# Fitting a minibinder to an aromatic surface on a glycosyl transferase

A surface rich in aromatic rings poses an awkward chemical problem. Many greasy side chains can cover it, but they must also fit its contours without stranding the polar backbone groups among the rings. The target here, a family 1 glycosyl transferase from Pseudomonadota, presented such a site, with phenylalanines and a tryptophan bordered by polar and charged residues.

Target sequence: MKKYASYHVKPTTNFFFDFPLVFTEEKQHSSGIYFLGGYNADRNSEIKYFVDTANRCHLPLDFYIVSKQENAKKVLGTQGITHLLPQESFTFEKNLQKVKHCSVVVDFVNPKHSGLSFRIFDAMCFDKKLITTNKSVKNYDFYHPNNILIWENNNAESLCDFLAKPYQPIDENIKNYYSFSAWIERILNDLN

Starting 64-residue minibinder: MEIRIERVGKNKLRIVVELDDQVITQDIPVKFKKGGKGSKKERKKVVKKILKEILIMLDIFIYE

The two are predicted to dock like this:
Amino acid sequence: MKKYASYHVKPTTNFFFDFPLVFTEEKQHSSGIYFLGGYNADRNSEIKYFVDTANRCHLPLDFYIVSKQENAKKVLGTQGITHLLPQESFTFEKNLQKVKHCSVVVDFVNPKHSGLSFRIFDAMCFDKKLITTNKSVKNYDFYHPNNILIWENNNAESLCDFLAKPYQPIDENIKNYYSFSAWIERILNDLN
Amino acid sequence: MEIRIERVGKNKLRIVVELDDQVITQDIPVKFKKGGKGSKKERKKVVKKILKEILIMLDIFIYE
């Protein structure tokens, strides 16, 4: 029987894929801080502050912003950012290839959303460090300060300190709970 | 984006995707001969179908 304490509440969440998907082979290994997302003006200031901080510290960025709007480049710039039209965006499988080969995944919360982004579970899938503006991740049993930095417009020192810490592997039973296989089995078992 | 699955009566599962202020659904027929939770083989077919639909939805909405 799983242990559920009030500080380790397990609400319904998204998941990570725990089986191989078909990938196109990638020759290049990215060491960059990876983000893929649609342009959303509500998070511009957070993105700009992070990008400025990372660029000042010479941290490699691998950001992809998808937008129909021409102004996304003018607002966010192009240093460390590739701007895509919607038809140029990644498949989910290509996104997973980028996560597999990145150094760190970053997640900027869309303020209209209340759950955990798939980006969090993509990072979990490949044991990647995560930087996120989602403060609620501290409440989850997979949280560890070596693995997840909550970005609150932190300075370069805190970012560098986080990046230097070794990843702490997640307990196998904790991680497996968030796998697709476990997620779908809980649903199918609950159908009565 | 959040994904959940709901049961719609005896013969249907509903994949629910919540994105921004929209709710998008896709219904998947489930045909368990004996009812209940289905045989191992029937469950495997349903899981494959659900996975396929979720991957399609993820491709559409990945850049949230």

Nothing was tested at the bench, so all structures and effects on binding are model predictions.

The binder laid a helix across the aromatic patch, with strands and loops reaching the surrounding surface. A script made each mutant from the best design so far, called the parent.

## The rim of the site

Leu19Ile/Arg43Ile was inferior to the parent by the score. The binder's Arg43, on the helix, had formed a salt bridge with target Glu185 and a hydrogen bond with Asn189. Isoleucine kept only the packing against target Leu188, although binder Lys40 took over both polar partners. On the second strand, Ile19 sat more firmly against target His113. The pose also shifted and the binder's N-terminal end lost backbone hydrogen bonds, so the cost could not be assigned to either change.

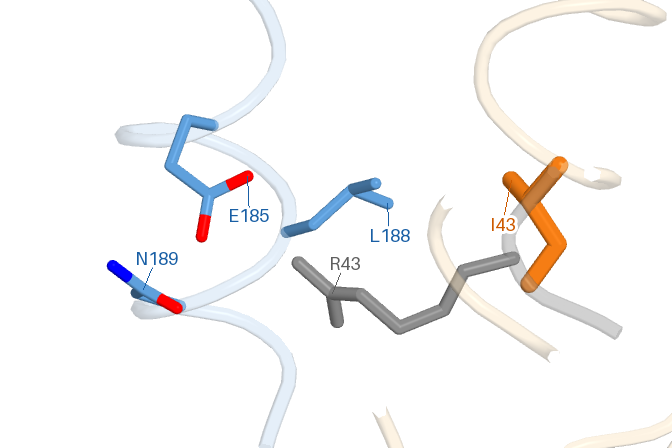
Arg43Ile, with the old side chain in gray, the new one in orange, and target Glu185, Leu188 and Asn189 in blue. Here and below, any dashes link polar atoms that lie close in one sampled model; some don't hold up in repeat predictions, and the text doesn't count them.

Arg7Tyr/Ile62Asn scored about level with the parent, which was kept. On the first strand, tyrosine traded arginine's hydrogen bond to the backbone of target Leu191 for one to the backbone of Ile187. In the binder's tail, Asn62 left target Leu36, Phe92 and Asn95 for Ser89. The changes may have been individually harmless, or may have offset each other.

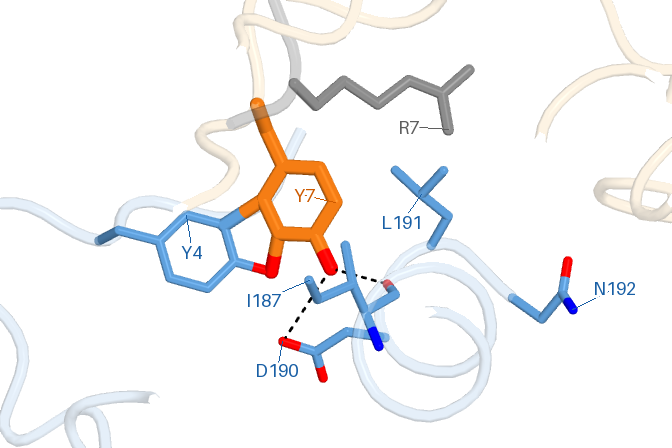
Arg7Tyr beside target Tyr4, Ile187, Asp190, Leu191 and Asn192.

Asp59Gln made no real difference to the score and was not retained. From the helix, aspartate had touched target Thr91 and hydrogen-bonded to the backbone of Phe92, whereas glutamine merely grazed Glu93. That hydrogen bond was apparently dispensable.

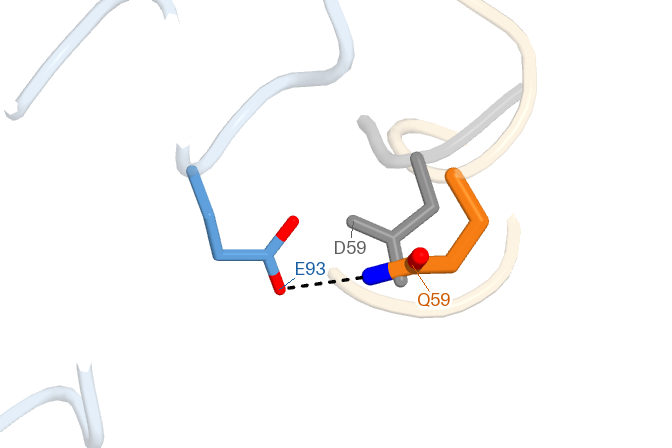
Asp59Gln near target Glu93, with the old binder overlaid on the new pose.

## The aromatic patch

Leu51His was superior by the score and became the parent. Like leucine, the histidine sat in mid-helix against target Phe17, Phe19 and Phe180. Neighbouring binder Ile50 gained contact with Phe180, while Ile3 and Arg7 lost hydrogen bonds to the target. A flat imidazole ring may have suited the phenylalanine cluster better than a branched aliphatic group, though the unchanged partners left the reason uncertain.

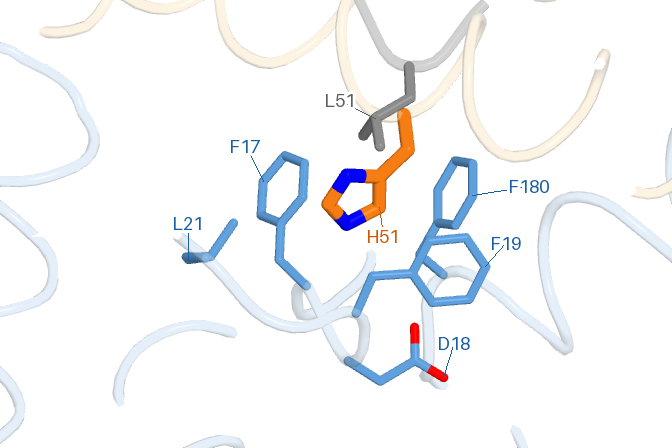
Leu51His among target Phe17, Asp18, Phe19, Leu21 and Phe180.

Val47Ala/Ile62Val proved superior to that parent by the score, and both changes were carried forward. Alanine, a helical turn from His51, gave up target Phe180 but still met Phe19 and Ile184. In the tail, valine preserved isoleucine's contacts with target Leu36, Phe92 and Asn95. The binder's His51 now hydrogen-bonded to the backbone of target Phe19, something a leucine side chain could never do. Trimming bulk may have let the helix settle, but neither change was tested alone.

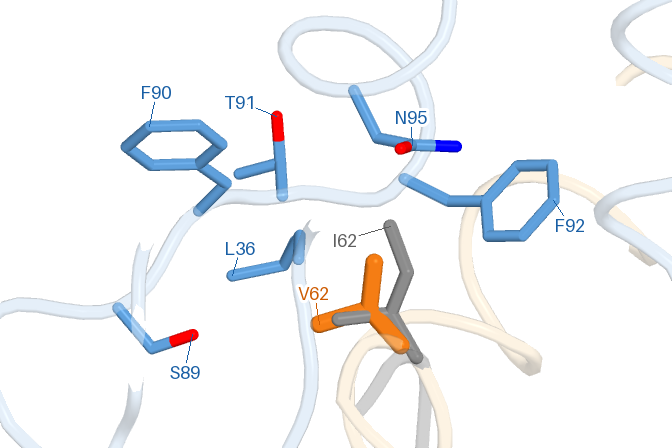
Ile62Val with target Leu36, Ser89, Phe90, Thr91, Phe92 and Asn95.

With Ile3Val, the score hardly moved and the parent stayed. The shorter side chain on the first strand still reached target Phe15, Phe118 and Trp183, and its backbone gained a hydrogen bond to Asn14, while some packing elsewhere was lost. Either branched hydrophobic residue seemed adequate here.

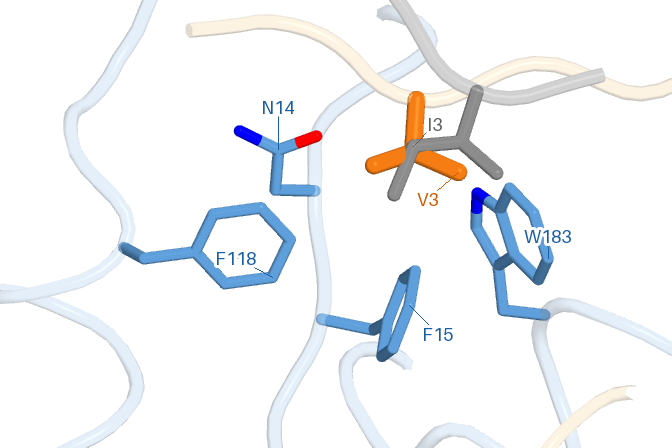
Ile3Val against target Asn14, Phe15, Phe118 and Trp183.

## The tail and loops

Asp59Thr/Glu64Ser was comparable to the parent by the score and was not adopted. Threonine reproduced aspartate's contact with target Thr91 and its hydrogen bond to the Phe92 backbone. At the binder's C-terminus, residue 64 bonded to the target's Arg43 through its backbone, which serine could supply as well as glutamate. Neither side-chain charge appeared essential.

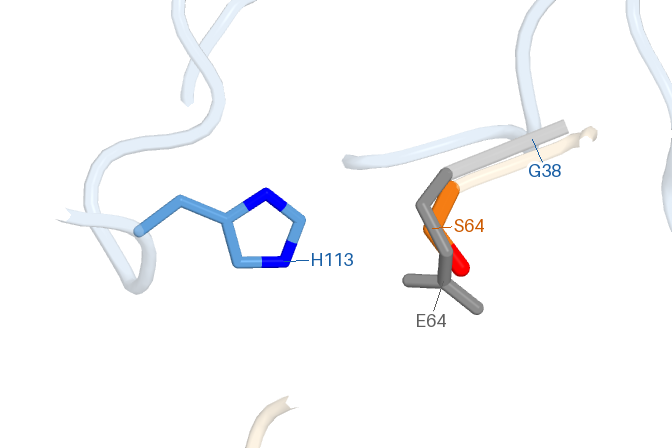
Glu64Ser near target Gly38 and His113.

Tyr63His left the score essentially unchanged, and tyrosine stayed. The smaller ring lost target Leu36 and Ser89 but still lay against Gly37, Gly38 and Val66. The main-chain hydrogen bond with target Gly38 also survived, suggesting that a ring over these glycines and a well-placed backbone were enough.

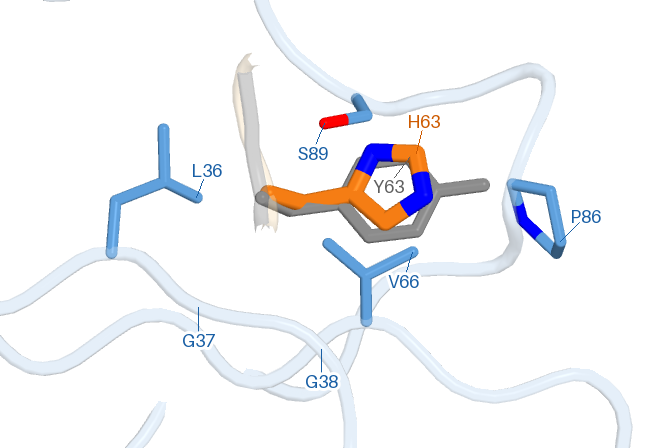
Tyr63His with target Leu36, Gly37, Gly38, Val66, Pro86 and Ser89.

By the score, Gly38Gln/Glu64Ser was inferior. Binder residue 38 had no lasting target contact in either form, but adjacent Lys37 lost its packing and hydrogen bond with target Asn189. Ser64 kept the backbone bond to target Arg43 and added one to Arg119. Since serine had been tolerated in another pairing, suspicion fell on removing the glycine, whose flexibility may have helped the loop position Lys37.

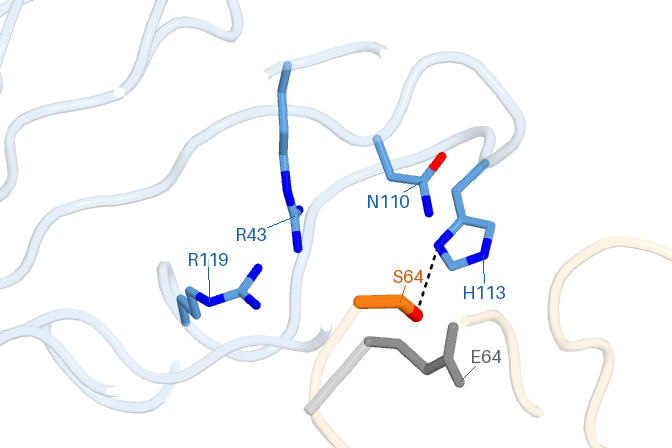
Glu64Ser with target Arg43, Asn110, His113 and Arg119.

Arg7Lys/Glu64Ser also came out inferior by the score. Lysine rested against target Leu191, which the parent's arginine only brushed. This time, however, Ser64 had no stable hold on the target, and binder Tyr63 lost contact with target Leu36 and Gly37. A loosened tail could explain the result, although the contacts did not reveal why serine behaved differently here.

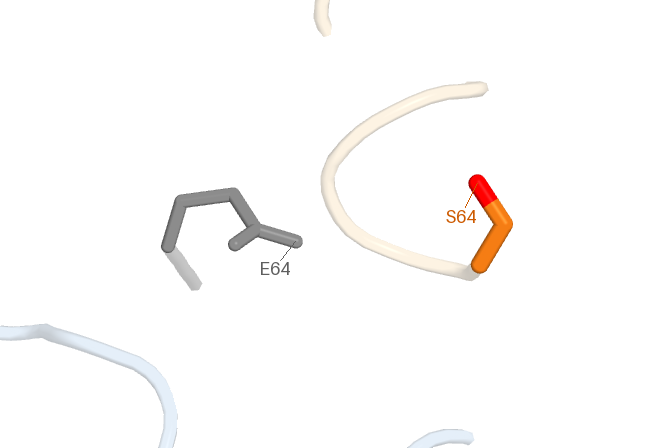
Glu64Ser, with the old binder overlaid on the new pose and no target residue close enough to draw.

## The helix face and the chain ends

The mutant Met1His/Leu55Val was inferior by the score. Histidine kept methionine's contact with target Phe118 and added backbone hydrogen bonds to Asn14 and His113. On the helix, valine still touched target Phe17 and Phe92. Elsewhere, binder Ile3 lost target Trp183, while binder Leu19 and Asp20 lost interactions with His113. Those losses, or valine's poorer fit to helical geometry, may have outweighed the new bonds.

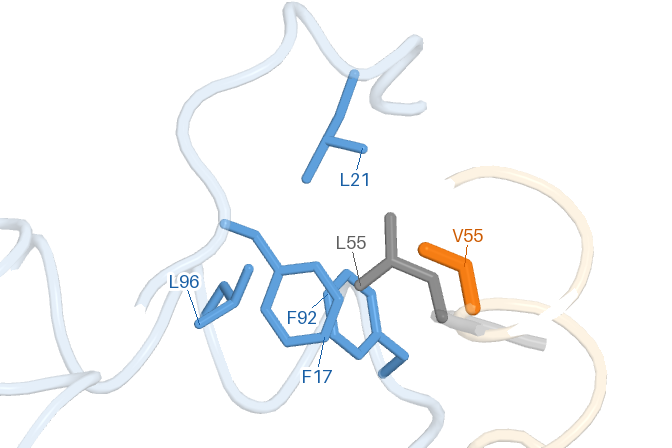
Leu55Val facing target Phe17, Leu21, Phe92 and Leu96.

Met1Gln/Leu55Trp likewise scored as inferior to the parent. Tryptophan extended beyond target Phe17 and Phe92 to Leu21, Glu93 and Leu96, while glutamine exchanged packing on target Phe118 for a backbone bond to Asn14. Binder Ile3 and Ala47 lost target Phe15 and Phe19, respectively. The large indole may have gained its contacts at the expense of the wider fit, though losing methionine could also have mattered.

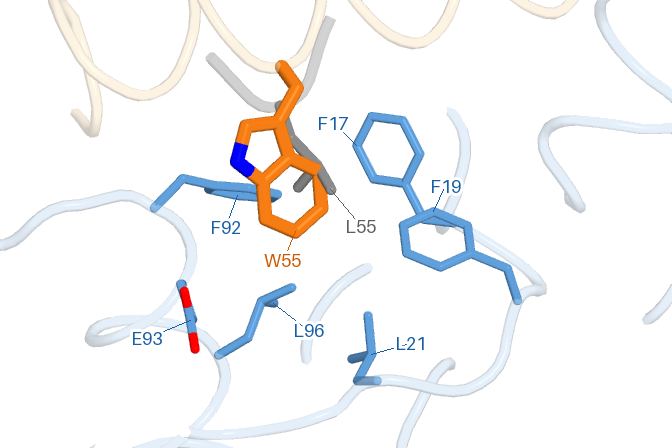
Leu55Trp among target Phe17, Phe19, Leu21, Phe92, Glu93 and Leu96.

Ala47Leu/Leu58Phe was far inferior by the score. Both changes enlarged the helix's contact face: Leu47 added target Phe180, and Phe58 met the same Phe17, Phe92 and Phe118 as before. Meanwhile target Phe19 lost both its hydrogen bond with binder His51 and its contact with Lys48. The extra volume plausibly kept the helix from seating properly, with either change or both responsible.

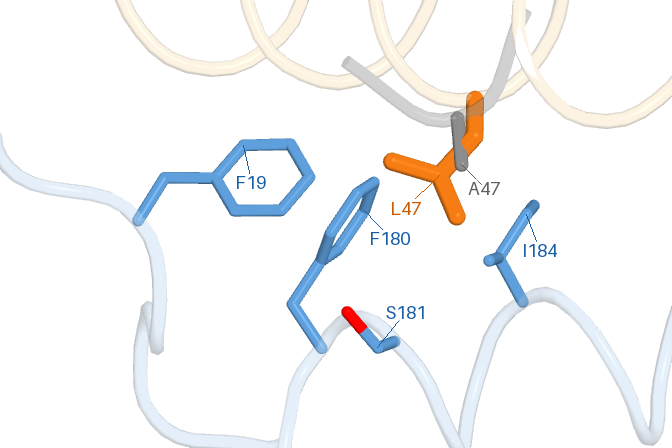
Ala47Leu beside target Phe19, Phe180, Ser181 and Ile184.

Ala47Met/His51Glu gave a design inferior by the score. Methionine left target Phe19 and stretched along Ser181, Ile184, Glu185 and Leu188. Glutamate stayed among the phenylalanines but lacked histidine's hydrogen bond to the target Phe19 backbone. A carboxylate is costly to bury without a polar partner, which may have contributed.

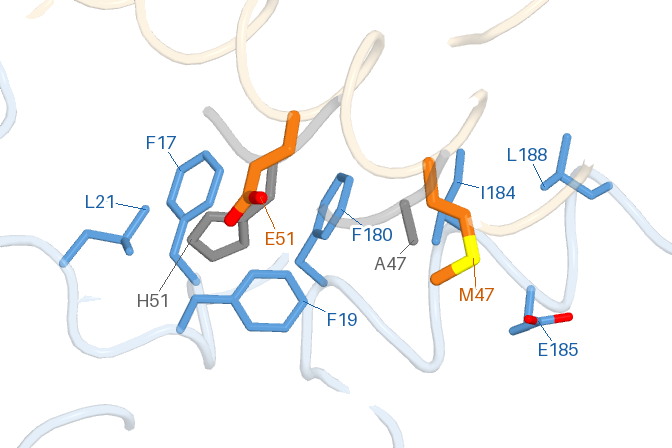
His51Glu and Ala47Met with target Phe17, Phe19, Leu21, Phe180, Ile184, Glu185 and Leu188.

For Asp59Glu/Val62Ile, the result was inferior by the score, and the parent stood. Glutamate kept aspartate's interactions with target Thr91 and Phe92, but isoleucine made no consistent contact where valine had met Leu36, Phe92 and Asn95. Binder His51 also lost its hydrogen bond. Isoleucine had packed at this position in the starting design, so its size alone did not explain the outcome.

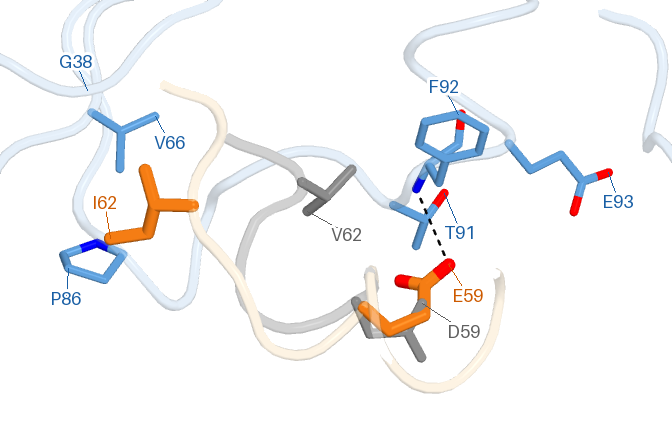
Val62Ile and Asp59Glu near target Gly38, Val66, Pro86, Thr91, Phe92 and Glu93, with the old binder overlaid on the new pose.

## The whole interface

The best design overall carried Val47Ala/Leu51His/Ile62Val. It was superior to the start by the score, and its interface was predicted with confidence.

Final sequence: MEIRIERVGKNKLRIVVELDDQVITQDIPVKFKKGGKGSKKERKKVAKKIHKEILIMLDIFVYE

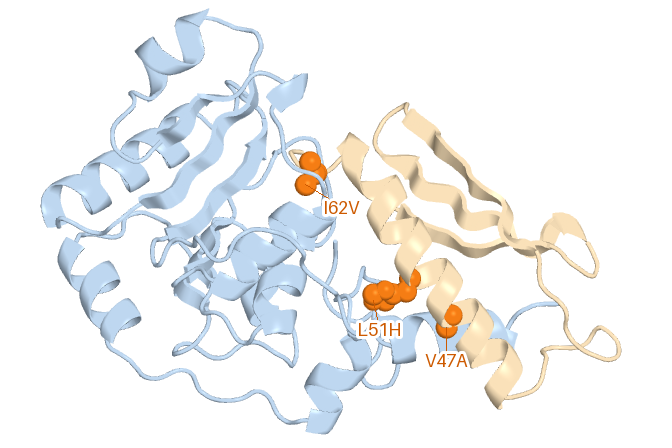
The final complex, with the target in pale blue, the binder in pale orange and the side chains that differ from the start as orange spheres.

The predictions favored a hydrophobic face of moderate bulk. Binder Ile3, Ile5, Ile50, Ile54, Leu55 and Leu58 covered the target's phenylalanines and Trp183. Within that face, position 51 did best with histidine, which could both pack against rings and hydrogen-bond to the target backbone. Small side chains at 47 and 62, alanine and valine, were favored as a pair.

Around the edge, the favored design kept binder Arg43 opposite target Glu185, glycine at 38 beside Lys37, and a ring at 63 over the target's glycines. Position 59 tolerated several polar residues, whereas serine at 64 gave mixed results.

The predictions argued against enlarging 47, 55 or 58, shortening 55 to valine, replacing Met1 or putting an acid at 51, although each warning came from paired changes. Several such mutants gained local contacts while losing others, so a new side chain was best judged by how the whole binder sat afterwards.